User: A histidine sits between a proline and a tryptophan in a loop of my target, a putative pterin-4-alpha-carbinolamine dehydratase from Flavobacteriia. My binder is a 125-residue nanobody.

The target sequence is: MEKLTEVQIAEKLKALPHWTFADGYLVSTFQFNDFKECFSAMSRIAFECESHGHHPDWSNRYNRLLIKLITHDAKGVTQKDFDLAGSIEECMISKG

The starting nanobody is: QVQLVESGGGSVQAGGSLRLSCAASGKTEDFIEMGWFRQAPGKEREGVAALIVFFGVKYYADSVKGRFTVSLDNAKNTVYLQMNSLKPEDTALYYCAASKRPVHLARWNRKADYWGQGTQVTVSA

Backbone model:
Amino acid sequence: MEKLTEVQIAEKLKALPHWTFADGYLVSTFQFNDFKECFSAMSRIAFECESHGHHPDWSNRYNRLLIKLITHDAKGVTQKDFDLAGSIEECMISKG
Amino acid sequence: QVQLVESGGGSVQAGGSLRLSCAASGKTEDFIEMGWFRQAPGKEREGVAALIVFFGVKYYADSVKGRFTVSLDNAKNTVYLQMNSLKPEDTALYYCAASKRPVHLARWNRKADYWGQGTQVTVSA
Repeated sequence: MEKLTEVQIAEKLKALPHWTFADGYLVSTFQFNDFKECFSAMSRIAFECESHGHHPDWSNRYNRLLIKLITHDAKGVTQKDFDLAGSIEECMISKG
Repeated sequence: QVQLVESGGGSVQAGGSLRLSCAASGKTEDFIEMGWFRQAPGKEREGVAALIVFFGVKYYADSVKGRFTVSLDNAKNTVYLQMNSLKPEDTALYYCAASKRPVHLARWNRKADYWGQGTQVTVSA
């Protein structure tokens, strides 16, 4: 899968308002009510990662989650990163 | 109450350097994002640099990449903007911004929860 240009990334980011592009990564930060909710979200995201065959570089501190997406084989951001970012966003939009 | 106070502005010739400081006071331990914005007369406010506090991720506007560096001193609750190779186009009022929520300041069109009063930077040719 081929690395996207910064112009292509900027256009695709219009559909992902909670994500930014920095240092070759798609990046987002999430905040939850507590650790339980953060971990639950991470568990749901993990299922999506396995389905996509694609996994984030991510960090968690209590109720905060940093997610960074890159396609290492392409040495950059590809459509796989955007597809996963979209699935991650769907995990954050739970029906109330 | 949270206060952000900028300092370090001034006049400098093109090619020079300045370091801006933003001292944060009050309940600041839960800041998630901090950043710098600027506004020149007659123009819209634009983003300059931002960082994610706990994770150390830094963002820069294309116009300042390679010339400006944002950093945070947690011990002093102070965010800095090191501005090198200054150009007349960098002339603006520079504002410090912070948020306790992930508002994604690096999208540059987002509003922070807290703003400073600004410090003037003037770069002469």

How do they meet?

Reply: That histidine is H18, numbering sequentially along each chain. The nanobody's CDR3 lies against its loop and the neighbouring strands, while CDR2 covers the strand surface around target R61, R64 and L66. All structures here are predictions, and effects on binding come from scoring their interfaces, with nothing measured. Each variant is compared with the working design, the best one so far.

User: What does F55Y in CDR2 do?

Reply: It scores below the starting design. F55 rests against target S59, R61, R64 and L66, and with tyrosine the complex cannot be placed reliably. The added hydroxyl may be hard to accommodate among the leucine and the arginines' carbon chains.

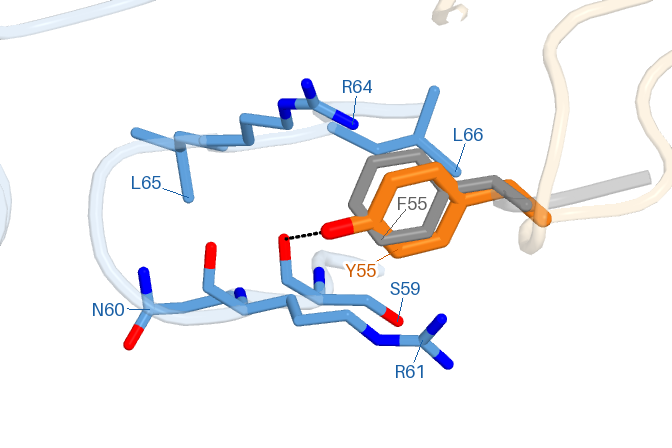
F55Y, with the old side chain in gray, the new one in orange and target residues, including S59, R61, R64 and L66, in blue. Only one of the repeated predictions is pictured each time, with dashes for its possible hydrogen bonds; a bond that most other predictions lack is treated as absent in the text.

User: And F54Y together with F55I?

Reply: Computed binding goes down sharply. Binder F54 leans on target R64 and hydrogen-bonds through its backbone to R61, beside the patch that F55 covers. The variant has no dependable pose, and the loss cannot be assigned to either mutation alone.

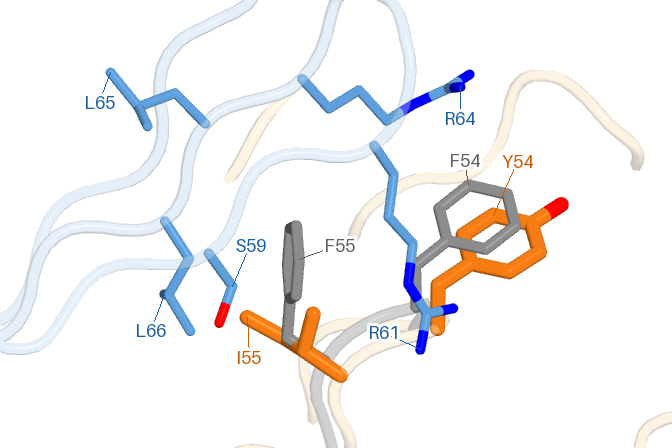
F54Y and F55I laid onto the earlier design's pose, near target R61, R64 and L66.

User: What about A106H in CDR3?

Reply: This scores far below the starting design. The alanine's methyl group touches target T20, whereas the histidine variant gives no trustworthy arrangement. A ring is probably too bulky where the loop runs so close to the strand.

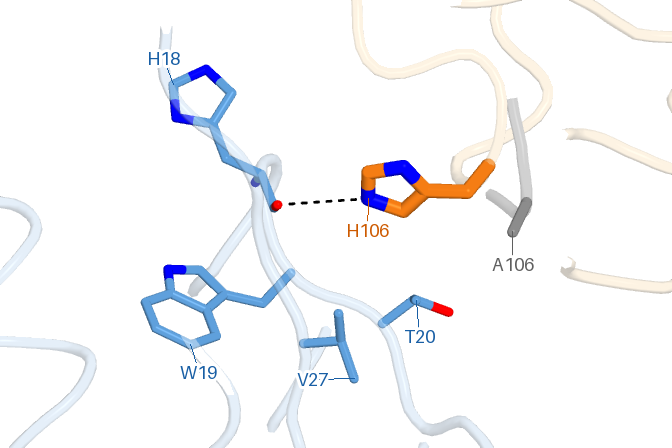
A106H beside target H18, W19, T20 and V27.

User: How does H104N fare?

Reply: Computed binding goes up, and this becomes the working design. The binder's histidine simply lies against target H18. Asparagine hydrogen-bonds to the backbone of P17, H18 and W19, and also to T20. Its small amide can both donate and accept hydrogen bonds, which likely suits a loop with exposed backbone groups.

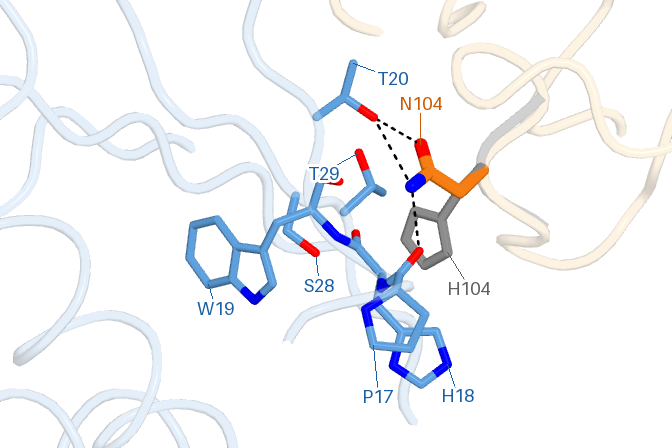
H104N with target P17, H18, W19 and T20.

User: Next is P102M, in the same loop.

Reply: The variant scores above the working design, so M102 is kept. Proline touches target Q31, while methionine lies against H18, T20 and T29 and makes a backbone hydrogen bond to H18. A long, flexible side chain and a freer backbone plausibly let CDR3 settle across both loop and strand.

The pose also shifts. Binder I32 trades target R64 for T29, binder R101 reaches H18, and N104 loses its bonds to the P17 and H18 backbone. Binder D62 comes near the similarly charged target E6. The gain is the net result of this rearrangement.

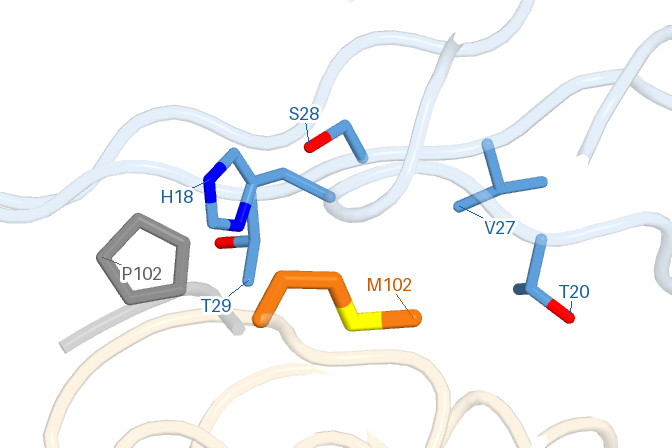
P102M, with the old binder laid onto the new pose, near target H18, T20 and T29.

User: Does D30N in CDR1 change anything?

Reply: Computed binding is essentially unchanged, and D30 stays. The aspartate only grazes target Q31, and asparagine grazes Q31 and R64. So peripheral a position seems indifferent to losing its charge.

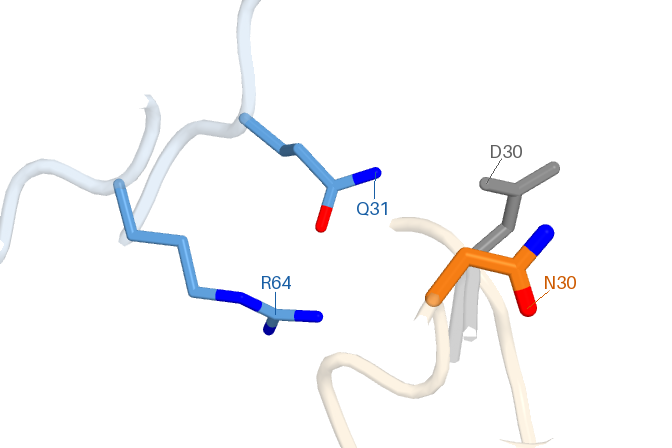
D30N near target Q31 and R64.

User: What happens with V103Y and W108M, both in CDR3?

Reply: Together they score above the working design, and both are carried forward. Valine only brushes target P17 and H18, while tyrosine settles against H18, offering a broad face to the histidine ring. W108 lies on target L13 and K14, but methionine keeps no lasting contact.

Elsewhere, binder R107 gains contact with P17. I32 leaves T29, R101 loses a salt bridge with target E89, and N104 loses its hydrogen bond to T20. The new ring contact is a plausible source of the gain, but neither mutation is tested alone.

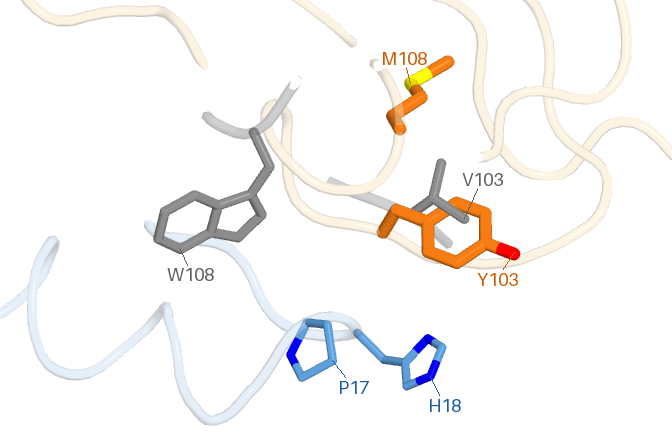
V103Y and W108M, with the old binder laid onto the new pose, near target P17 and H18.

User: And K58T in CDR2?

Reply: It scores level with the working design, which keeps K58. Lysine skims target A22 and D23, and threonine skims only A22. Despite the nearby aspartate, the positive charge appears to contribute little.

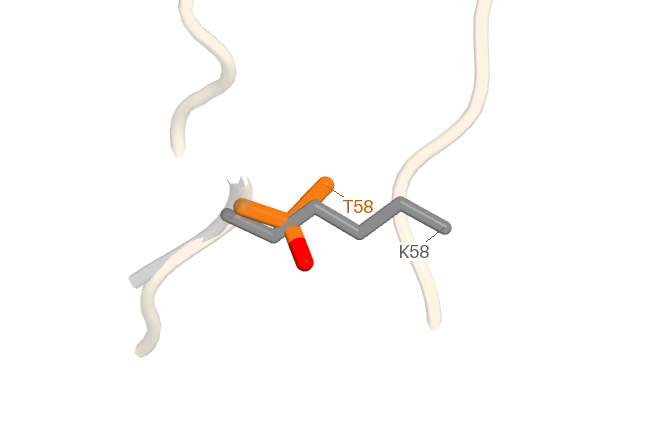
K58T, with no target residue close enough to be drawn.

User: What does I52V do in that loop?

Reply: Computed binding goes down, so I52 stays. Both side chains touch target T29. With valine, binder M102 picks up target V27, but N104 loses its hydrogen bond to the W19 backbone. The extra carbon of isoleucine may help hold the neighbouring CDR3 in position.

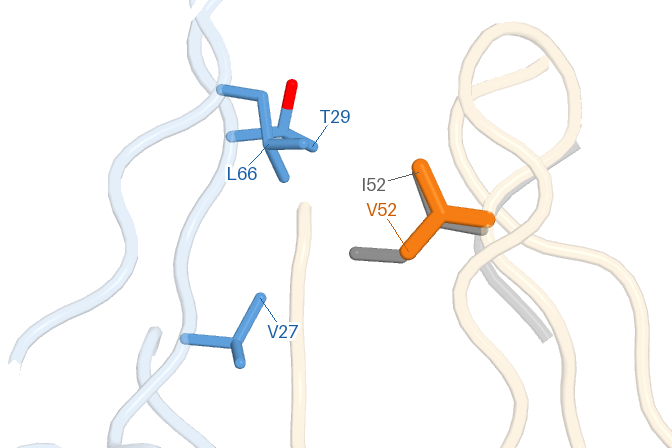
I52V among target V27, T29 and L66.

User: How about F55L with R101P?

Reply: The pair scores far below the working design and is dropped. Binder F55 now covers target R61, R64, L65 and L66, while R101 in CDR3 just brushes H18. No reliable pose emerges for the variant. Losing the ring or stiffening CDR3 with proline could each do harm, and this comparison cannot separate them.

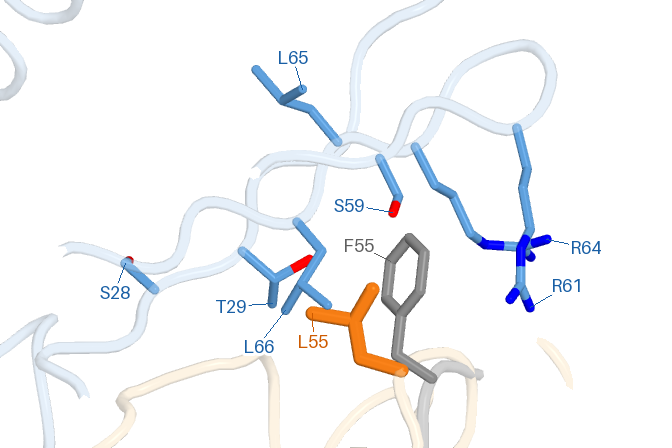
F55L from the F55L and R101P variant, laid onto the earlier design's pose, near target R61, R64, L65 and L66.

User: And I32N in CDR1 with I52N in CDR2?

Reply: There is a large drop in computed binding, and both isoleucines stay. I32 rests on target Q31 and I52 on T29. Both asparagines hydrogen-bond to T29, and N52 still lies against it. The new bonds apparently do not repay the loss of nonpolar bulk and the cost of taking amides out of water, though each mutation's share is unknown.

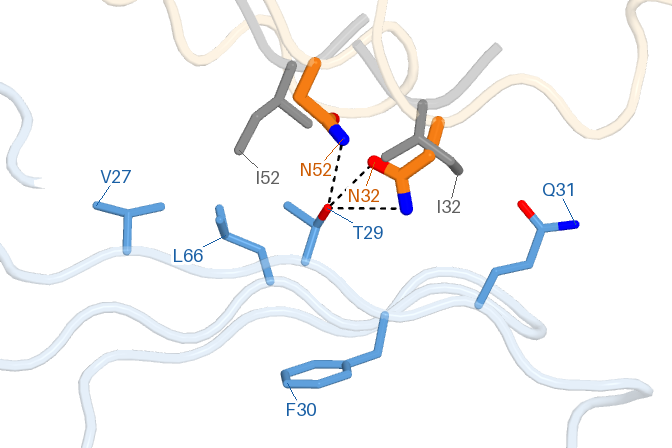
I32N and I52N near target T29, Q31 and L66.

User: What about R107A in CDR3?

Reply: It scores above the working design and takes its place. At the start, R107 hydrogen-bonds to the backbone of target L13, L16, P17 and W19, but by this stage it only leans on P17. Alanine keeps that contact, so the contacts alone do not explain the gain. Removing a long, charged side chain that has lost its partners may relieve crowding.

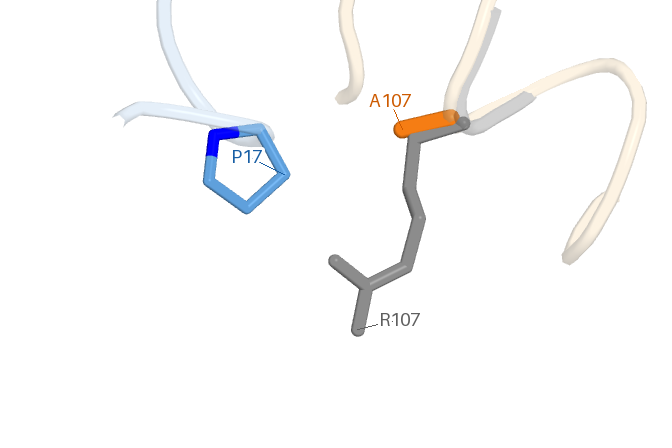
R107A next to target P17.

User: How does R101L compare?

Reply: Computed binding holds steady, and R101 remains. In the current working design, the arginine lies against target H18 and hydrogen-bonds to it. Leucine has no persistent contact with the target, which suggests that the arginine's interactions add little overall.

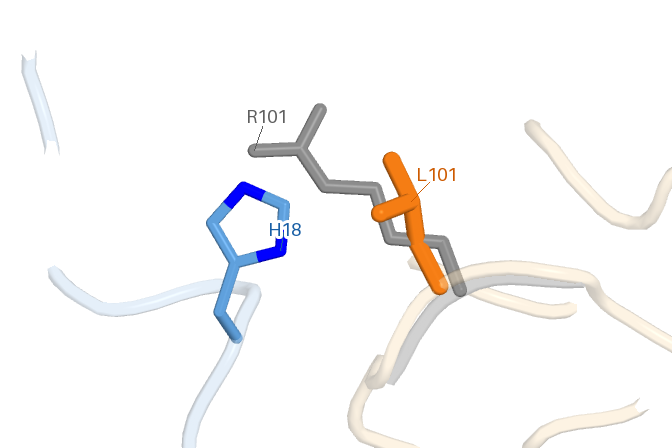
R101L near target H18.

User: And R101S?

Reply: This also scores about even with the working design and is not adopted. Serine likewise gives up the contact with target H18. Since a nonpolar residue and a small polar one both match arginine, this position seems tolerant.

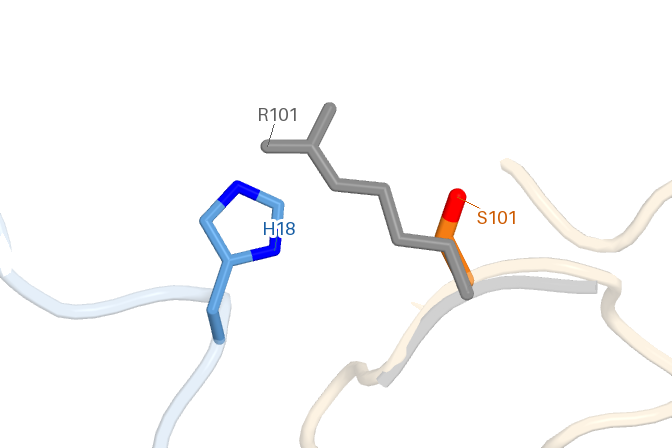
R101S near target H18.

User: What does F55L do by itself?

Reply: Computed binding goes down steeply, so F55 is retained. Phenylalanine spans target R61, R64, L65 and L66, whereas leucine reaches only L66. Binder Y59 also loses touch with target A22. Being nonpolar is evidently not enough, and the flat ring seems needed to cover the arginines. This mutation alone could account for the drop seen alongside R101P.

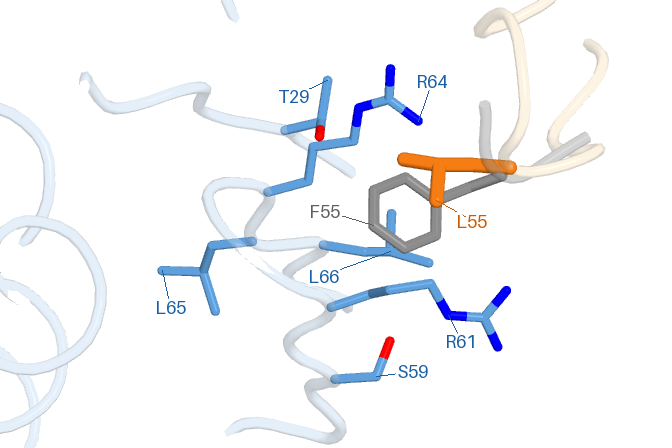
F55L facing target R61, R64, L65 and L66.

User: And Y59L in CDR2 with Y103L in CDR3?

Reply: The variant scores below the working design, and both tyrosines stay. Y59 covers target T20 and A22, but leucine keeps only T20. Y103 rests against H18, while leucine merely skims P17 and H18. Each smaller side chain covers less of the target, which probably explains the loss, though their effects cannot be separated.

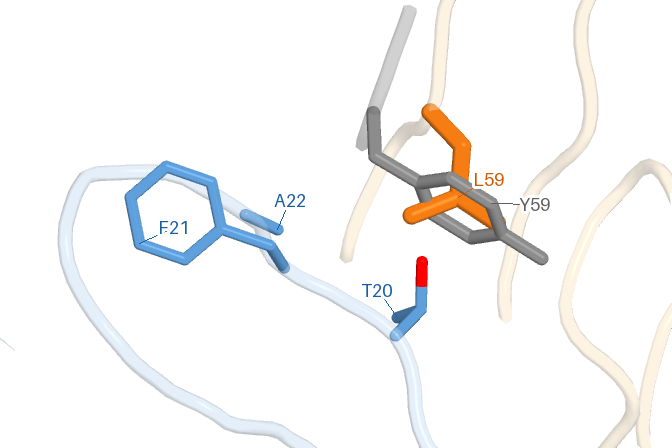
Y59L from the Y59L and Y103L variant, near target T20, F21 and A22.

User: Which design comes out best overall?

Reply: It is the one carrying P102M, V103Y, H104N, R107A and W108M, all in CDR3. It scores far above the start, and its interface is predicted with confidence.

Its sequence is: QVQLVESGGGSVQAGGSLRLSCAASGKTEDFIEMGWFRQAPGKEREGVAALIVFFGVKYYADSVKGRFTVSLDNAKNTVYLQMNSLKPEDTALYYCAASKRMYNLAAMNRKADYWGQGTQVTVSA

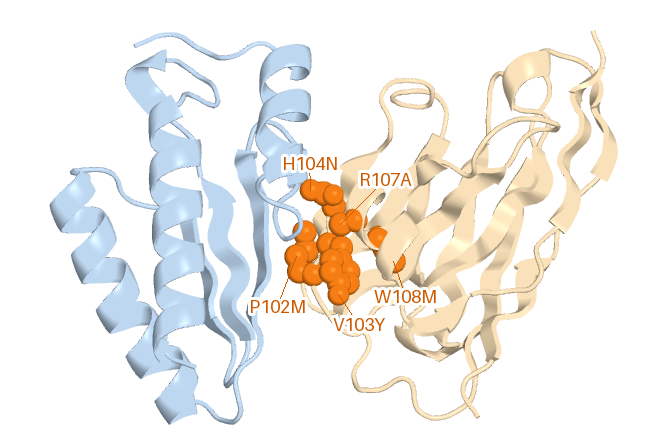
The whole final complex, with the target in pale blue, the binder in pale orange and side chains that differ from the start as orange spheres.

User: So what does this target want from a binder?

Reply: Around the target's H18 loop, the predictions favor a small amide that can bond to backbone. In the final model, binder N104 hydrogen-bonds to the backbone of L13, L16, P17 and W19, taking over the starting role of R107, and alanine is preferred at 107. Flexible M102 bonds to H18 through its backbone and lies across T20, S28 and T29. Y103 sets a ring against H18, though its benefit is never isolated.

On the target's strands, the predictions favor aromatic and nonpolar cover. Phenylalanine at binder position 55 has the clearest support, spanning R61, R64, L65 and L66, with F54 and V57 alongside. Y59 covers T20 and A22, I52 sits on T29, and I32 sits on Q31. Near target E6, the binder's framework K65 forms a salt bridge while D62 brings a like charge close, and neither is tested.

Binder positions 30, 58 and 101 tolerate the single mutations tried. The predictions argue against tyrosine or leucine at 55, histidine at 106, valine at 52, asparagines at both 32 and 52, and leucines at both 59 and 103.